# Designing a nanobody against Phage Tail Protein X

A tyrosine on a beta strand, with its broad ring and polar tip, is the most distinctive residue of this site on Phage Tail Protein X from Acidaminococcaceae. The binder is a nanobody of 126 residues, whose three variable loops are called CDR1, CDR2 and CDR3.

Target sequence: MAKTYYTIQGDMWDGIAKKLYDDESGVNALLEVNQQYADIVVFPAGIILDVPDYEKPTPTSLLPPWRR

Starting binder: EVQLVESGGGLVQPGGSLRLSCAASGRTSSIDFMAWYRQAPGKGRELVAGISIIGVPIYADSVKGRFTISRDNAKNTLYLQMNSLRPEDTAVYYCAAIVNLRGEVDLDDESDYDYWGQGTLVTVSS

Predicted structure:
């Protein structure tokens, strides 16, 4: 069985993505495989999410645009 | 500490039904997830079904639509209703529990489970 995430009271999508991938942008990958829970804003304990593979996009610049 | 005791196993013909029970005792308020595993002769243990503290179930693909897991938190008892039994369902069935569950977990990895019952034998044979 693929990896899963067992929610904790007060979890939110972006916080879960941060925990799993160290990247809040991973929310899109999580939502894609967990559509039945897409309407949850603040999680109760005990929801079981599928955890897909996700790779953080590699930036093409070493400096963020606003520091140029 | 938690103790788990299974019951309800037996011999049944193909197409028959059985209901397994698992009574939990001890520090049961710390149990976050409960599951049924099974071990067929010559094979490793495999997850059959599990259920979260709020009643969210998971099932192995091989049993979806035939088995139903449920949990009575007031009685601290886990159930597995097994319908349409097949010879390949023959195995020792184990009750298992996870305490203090922390986010990322592999629910089909038996090393993540803290407590286990001793098992109950289910034989499906004509």
């Amino acid at each position: 069985m693929a990896k899963t995430y067992y929610t904790i009271q007060g979890d939110m999508w972006d916080g879960i993505a941060k925990k799993l991938y160290d990247d809040e942008s991973g929310v899109n990958a999580l939502l894609e495989v967990n559509q039945q829970y897409a309407d949850i804003v603040v999680f109760p304990a005990g929801i079981i999410l599928d955890v897909p593979d996700y790779e953080k996009p590699t930036p093409t610049s070493l400096l963020p645009p606003w520091r140029r | 500490e938690v103790q788990l005791v299974e019951s309800g196993g037996g011999l049944v013909q193909p197409g028959g039904s059985l209901r397994l029970s698992c009574a939990a005792s001890g520090r049961t308020s710390s149990i976050d997830f409960m599951a049924w595993y099974r071990q067929a002769p010559g094979k490793g243990r495999e997850l059959v079904a599990g259920i979260s503290i709020i009643g969210v179930p998971i099932y192995a693909d091989s049993v979806k639509g035939r088995f139903t897991i449920s949990r009575d938190n007031a009685k601290n008892t886990l159930y597995l209703q097994m319908n349409s039994l097949r010879p390949e369902d023959t195995a020792v069935y184990y009750c298992a529990a996870i305490v203090n569950l922390r986010g990322e977990v592999d629910l089909d990895d038996e090393s993540d489970y803290d407590y286990w019952g001793q098992g109950t034998l289910v034989t499906v044979s004509s």

Every structure and binding outcome here is a prediction from a modeled interface, and none is measured. Residues are numbered sequentially along each chain, without an antibody numbering scheme. Each step makes one or more swaps in the reference, meaning the best binder so far, and is compared with it.

1. The starting binder has no reliable modeled position on the target, so no contacts can be assigned to its CDR3 residue Leu107. What is leucine 107 to phenylalanine likely to do to binding? Enhance it, the prediction says. The binder now settles into place with Phe107 against target Ile48, probably because a broad, flat ring covers that hydrophobic side chain well. This variant becomes the reference.

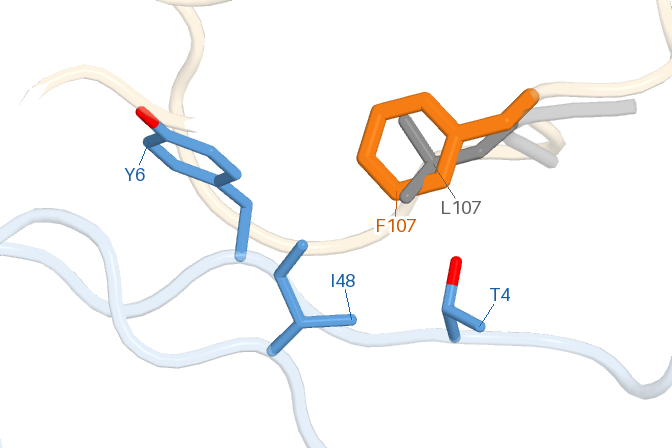
Leucine 107 to phenylalanine, with the old side chain gray, the new one orange, and target Thr4, Tyr6 and Ile48 blue. Each close-up shows one of several predicted models, with close polar atoms joined by dashes; only those that persist from model to model count as bonds in the text.

2. In CDR2, Ser52 lies against target Tyr6 and Gly46 and hydrogen-bonds to the Gly46 backbone. In CDR3, Gly103 shares a backbone hydrogen bond with target Tyr6. Do serine 52 to tyrosine and glycine 103 to threonine reduce predicted affinity? Yes, sharply, and no dependable binding position remains. Both swaps add bulk where the chains come close, so either could cause crowding.

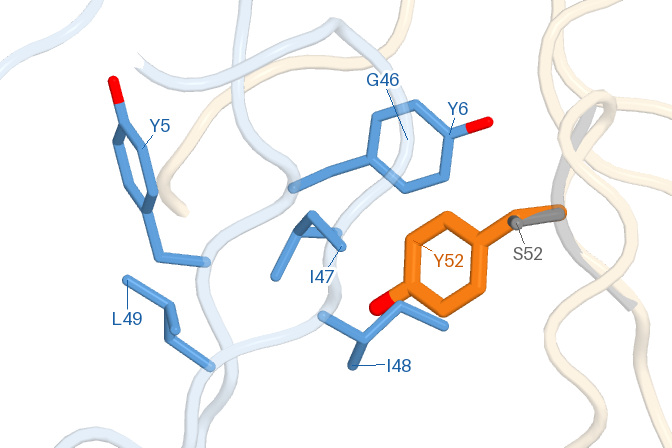
Serine 52 to tyrosine, overlaid on the reference's pose, with target Tyr5, Tyr6, Gly46, Ile47, Ile48 and Leu49.

3. Binder Ile54 rests on target Gly46 and Ile47, while binder Val105 touches target Thr4 and hydrogen-bonds to it through the backbone. Is a variant with isoleucine 54 to valine and valine 105 to serine predicted to bind better, worse or the same? Worse, and its placement is uncertain. Each swap removes nonpolar surface, a plausible cost, though their effects cannot be separated.

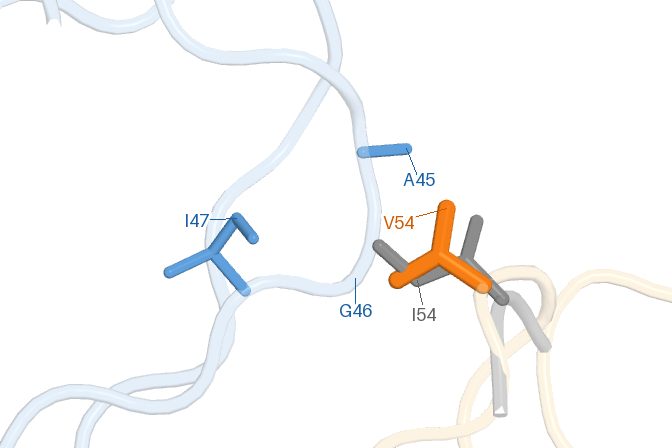
Isoleucine 54 to valine, beside target Ala45, Gly46 and Ile47.

4. Binder Gly103 pairs its backbone with that of target Tyr6. Is glycine 103 to asparagine bad news for predicted binding? Yes, it is, and the model no longer docks the binder convincingly. Glycine has no side chain and adopts backbone angles that other residues resist, and this pairing may depend on either property.

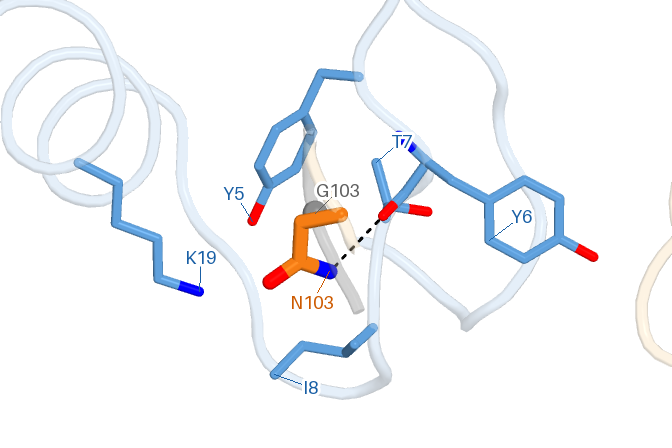
Glycine 103 to asparagine, with target Tyr5, Tyr6, Thr7, Ile8 and Lys19.

5. Glu104 in CDR3 leans on Leu20, in a helix of the target. With glutamate 104 to leucine, would the modeled complex be more or less stable? More stable. Leu104 meets the same target leucine, which probably suits a hydrocarbon neighbor better than a charged one. Binder Val105 gives up a hydrogen bond to target Thr4, although their backbones stay paired. The swap joins Phe107 in the reference.

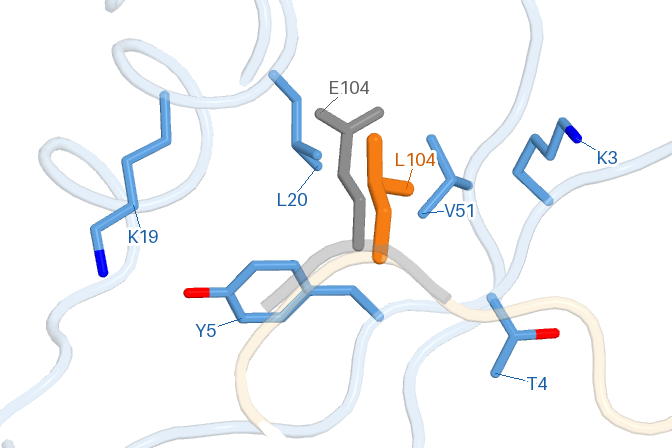
Glutamate 104 to leucine, among target Lys3, Thr4, Tyr5, Lys19, Leu20 and Val51.

6. Now next to Leu104, binder Gly103 still bonds to the backbone of target Tyr6. Is glycine 103 to asparagine tolerated here without loss of predicted affinity? No, the loss is large, and the binder has no clear docking position. Asparagine fares poorly beside either glutamate or leucine, which suggests a constraint at position 103 itself.

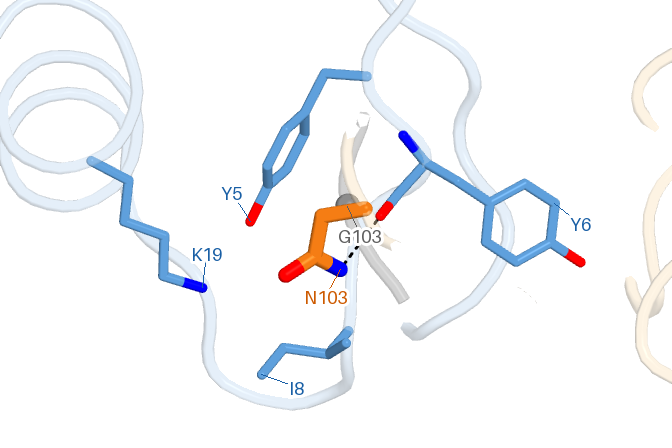
Glycine 103 to asparagine, near target Tyr5, Tyr6, Ile8 and Lys19.

7. Binder Gly103 holds the backbone of target Tyr6, and binder Leu104 touches target Leu20. What are glycine 103 to valine and leucine 104 to phenylalanine likely to do to binding? Diminish it greatly, by prediction, leaving no trustworthy arrangement of the chains. Losing the glycine could be enough to explain this, so the step says little about a ring at 104.

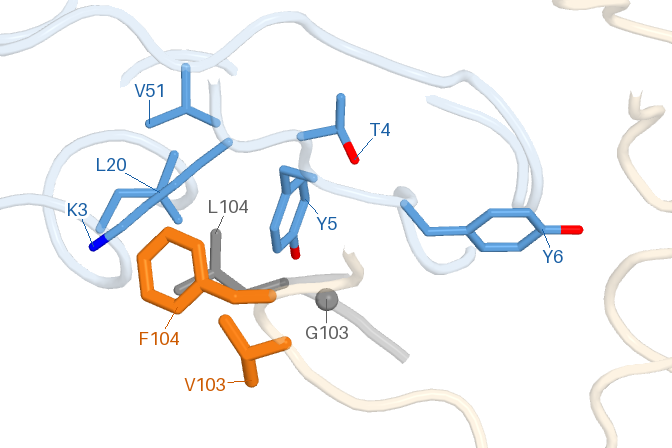
Glycine 103 to valine and leucine 104 to phenylalanine, with target Lys3, Thr4, Tyr5, Tyr6, Leu20 and Val51.

8. In the reference, Phe107 lies across target Thr4 and Ile48. Does phenylalanine 107 to glutamine reduce the binder's computed affinity? Yes, by a lot, and the fit becomes unresolved. Neither polar glutamine nor the original leucine does as well, so this patch seems to favor an aromatic face over hydrophobicity alone.

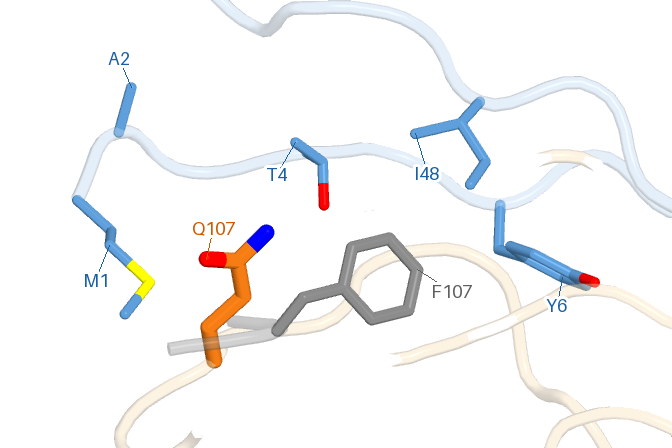
Phenylalanine 107 to glutamine, with target Met1, Ala2, Thr4, Tyr6 and Ile48.

9. Asp32 in CDR1 touches target Tyr6 and hydrogen-bonds to it through its own backbone, while Val99 in CDR3 has no lasting target contact. Is predicted binding better, worse or the same with aspartate 32 to serine and valine 99 to threonine? About the same. Ser32 keeps the contacts, Thr99 stays uninvolved, and binder Ile53 gains contact with target Ala45. A bond made by the backbone presumably has no need of aspartate's charge. Neither swap is kept.

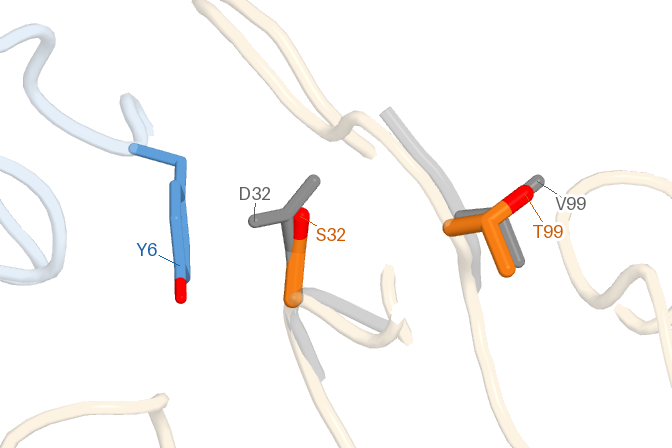
Aspartate 32 to serine and valine 99 to threonine, with target Tyr6.

10. Ile53 in CDR2 also uses its backbone to hydrogen-bond to target Tyr6. Is isoleucine 53 to asparagine bad news for modeled binding? Yes, it is, and the binder's position becomes doubtful. The contacts do not explain this, since asparagine offers the same backbone groups. Perhaps isoleucine helps hold the loop in shape.

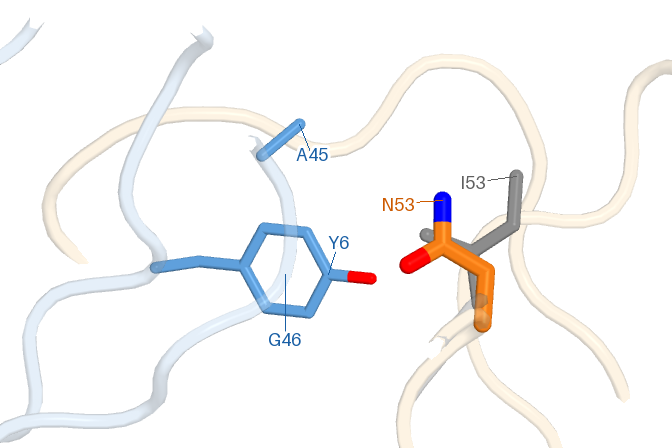
Isoleucine 53 to asparagine, beside target Tyr6, Ala45 and Gly46.

11. Binder Leu104 sits against target Leu20. If leucine 104 to asparagine went in, would the predicted complex be more or less stable? Much less stable, with no settled interface. Asparagine is close to leucine in size, so polarity is the likely problem. Even the earlier glutamate has a longer hydrocarbon stem to lay against the target leucine.

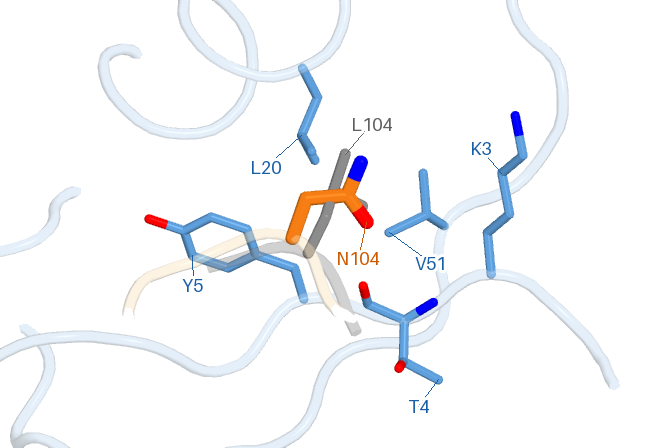
Leucine 104 to asparagine, among target Lys3, Thr4, Tyr5, Leu20 and Val51.

12. Binder Ser52 nestles among target Tyr6, Gly46 and Ile48, bonded to the Gly46 backbone, while binder Leu104 meets target Leu20. Are serine 52 to asparagine and leucine 104 to serine tolerated without loss of expected affinity? No, much is lost, and the binder cannot be placed reliably. Crowding at 52, lost hydrophobic contact at 104, or both could be responsible.

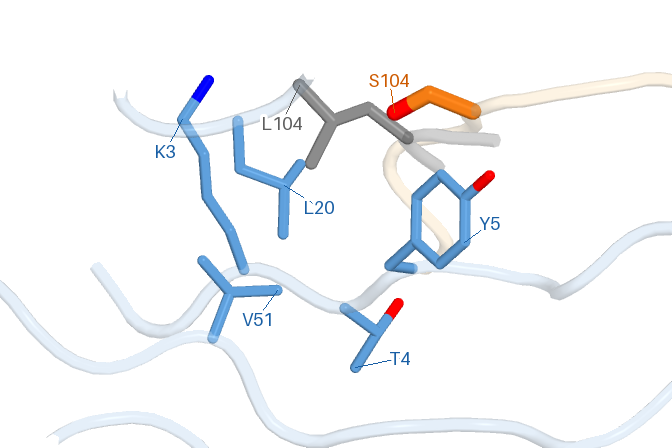
Leucine 104 to serine, with target Lys3, Thr4, Tyr5, Leu20 and Val51.

13. Binder Gly103 and Val105 pair their backbones with target Tyr6 and Thr4, much as neighboring strands do, and Val105 also presses against Thr4. What are glycine 103 to serine and valine 105 to serine likely to do to binding? Diminish it severely, in the model, which finds no convincing complex. Serine adds a side chain at 103 and replaces a strand-favoring one at 105, and either change may upset the pairing.

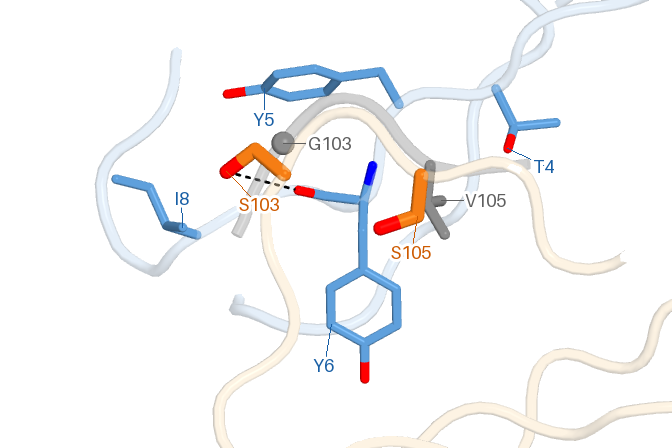
Glycine 103 to serine and valine 105 to serine, along target Thr4, Tyr5, Tyr6 and Ile8.

14. Binder Ser52 bonds to the backbone of target Gly46, flanked by target Tyr6 and Ile48. Does serine 52 to threonine reduce predicted affinity? Yes, steeply, and the binder loses its defined position. Threonine retains the hydroxyl and adds only a methyl group, so this lone swap suggests that there is almost no spare room here.

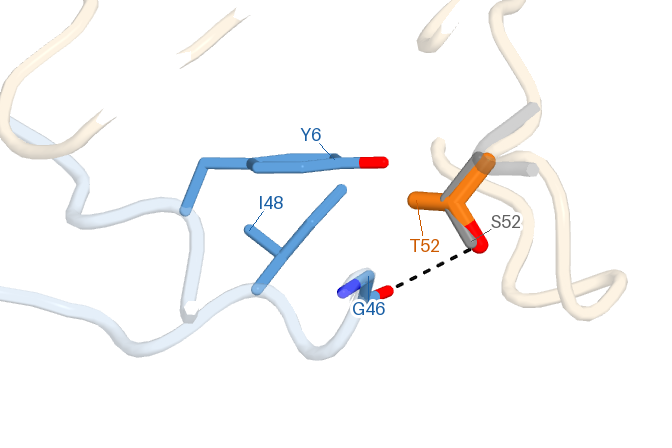
Serine 52 to threonine, with target Tyr6, Gly46 and Ile48.

15. In CDR3, Arg102 rests on target Ile8, and Asp112 makes no consistent target contact. Is a variant with arginine 102 to glycine and aspartate 112 to glutamate predicted to bind better, worse or the same? Far better. Gly102 only grazes target Tyr6 and Ile8, and Glu112 has no steady partner on the target, so contacts do not explain the gain. Glycine may ease the loop's turn or remove an awkward charge, but neither swap is tested alone. Both enter the reference.

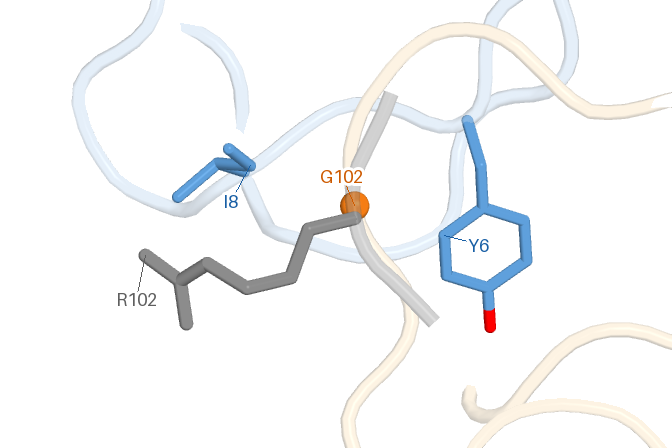
Arginine 102 to glycine, near target Tyr6 and Ile8.

16. Binder Asp32 still touches target Tyr6 and bonds to it through the backbone. Is aspartate 32 to serine, on its own, bad news for predicted binding? No, neither good nor bad. Ser32 preserves those interactions, supporting the idea that the carboxylate contributes little. The reference keeps its aspartate.

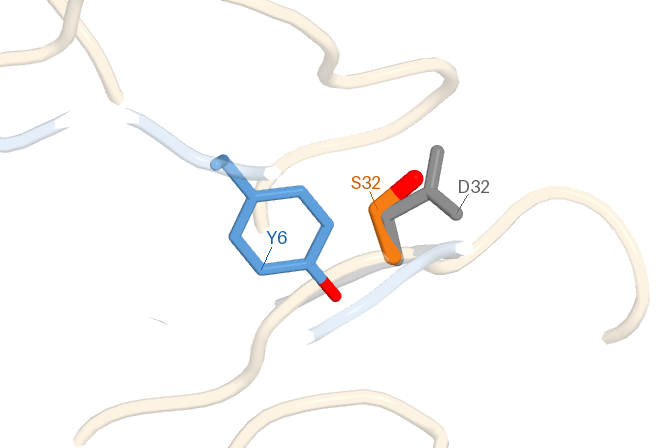
Aspartate 32 to serine, beside target Tyr6.

17. Binder Ser52 fits among target Tyr6, Gly46 and Ile48, while binder Gly102 brushes target Tyr6 and Ile8. With serine 52 to histidine and glycine 102 to valine, would the computed complex be more or less stable? Far less stable, with no clear geometry. A ring is probably too large where even threonine fares badly, though valine may also restrict the CDR3 turn.

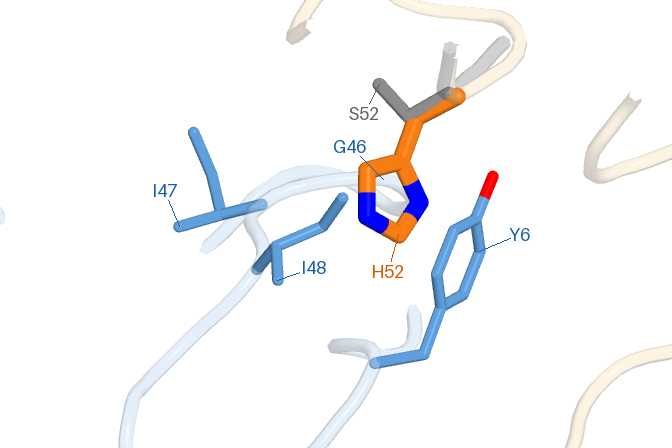
Serine 52 to histidine, overlaid on the reference's pose, with target Tyr6, Gly46, Ile47 and Ile48.

18. Leu101 in CDR3 lies against target Tyr6, as does binder Ser52, which also meets target Gly46 and Ile48. Are serine 52 to threonine and leucine 101 to glycine tolerated without loss of predicted affinity? No, it falls heavily, and the docking becomes unreliable. Threonine alone is costly in step 14, so any added price of removing the leucine side chain is unknown.

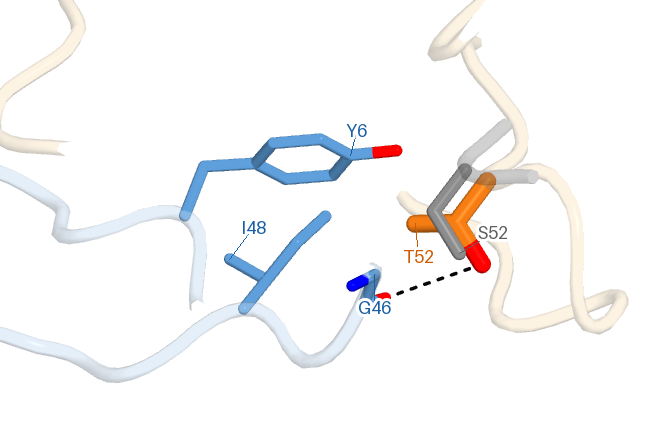
Serine 52 to threonine, near target Tyr6, Gly46 and Ile48.

The best design overall is the reference from step 15. It carries leucine 107 to phenylalanine, glutamate 104 to leucine, arginine 102 to glycine and aspartate 112 to glutamate, all in CDR3. It is predicted to bind far better than the starting binder, although confidence in its modeled interface is only moderate.

Final binder: EVQLVESGGGLVQPGGSLRLSCAASGRTSSIDFMAWYRQAPGKGRELVAGISIIGVPIYADSVKGRFTISRDNAKNTLYLQMNSLRPEDTAVYYCAAIVNLGGLVDFDDESEYDYWGQGTLVTVSS

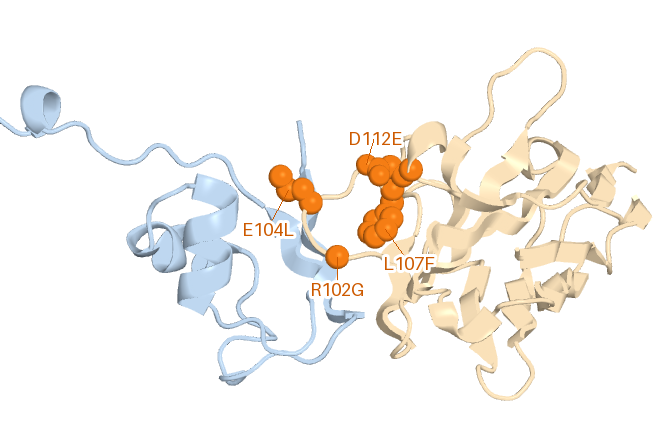
The whole final complex, with the target pale blue, the binder pale orange, and side chains that differ from the start as orange spheres.

The predictions favor a binder that surrounds target Tyr6 and pairs with its strand. Binder Asp32, Phe33, Ser52, Leu101 and Phe107 gather around that tyrosine, Ile53 hydrogen-bonds to it, and Gly103 and Val105 make the backbone pairing. Hydrophobic contacts extend the interface: binder Phe33, Val56, Ile58 and Phe107 cover target Ile48, binder Ile54 lies on target Gly46 and Ile47, and binder Leu104 meets target Leu20.

On the binder, the clearest predicted preferences are an aromatic ring at 107, a nonpolar leucine at 104, glycine at 103, a small hydrogen-bonding serine at 52, and isoleucine over asparagine at 53. Position 32 accepts aspartate or serine. Gly102 and Glu112 are favored as a pair, and the case for keeping Ile54, Leu101 and Val105 rests only on their contacts and on combined swaps. The changes to avoid, by these predictions, are added bulk at 52 or 103 and polar amides in place of the hydrophobic side chains at 53, 104 and 107.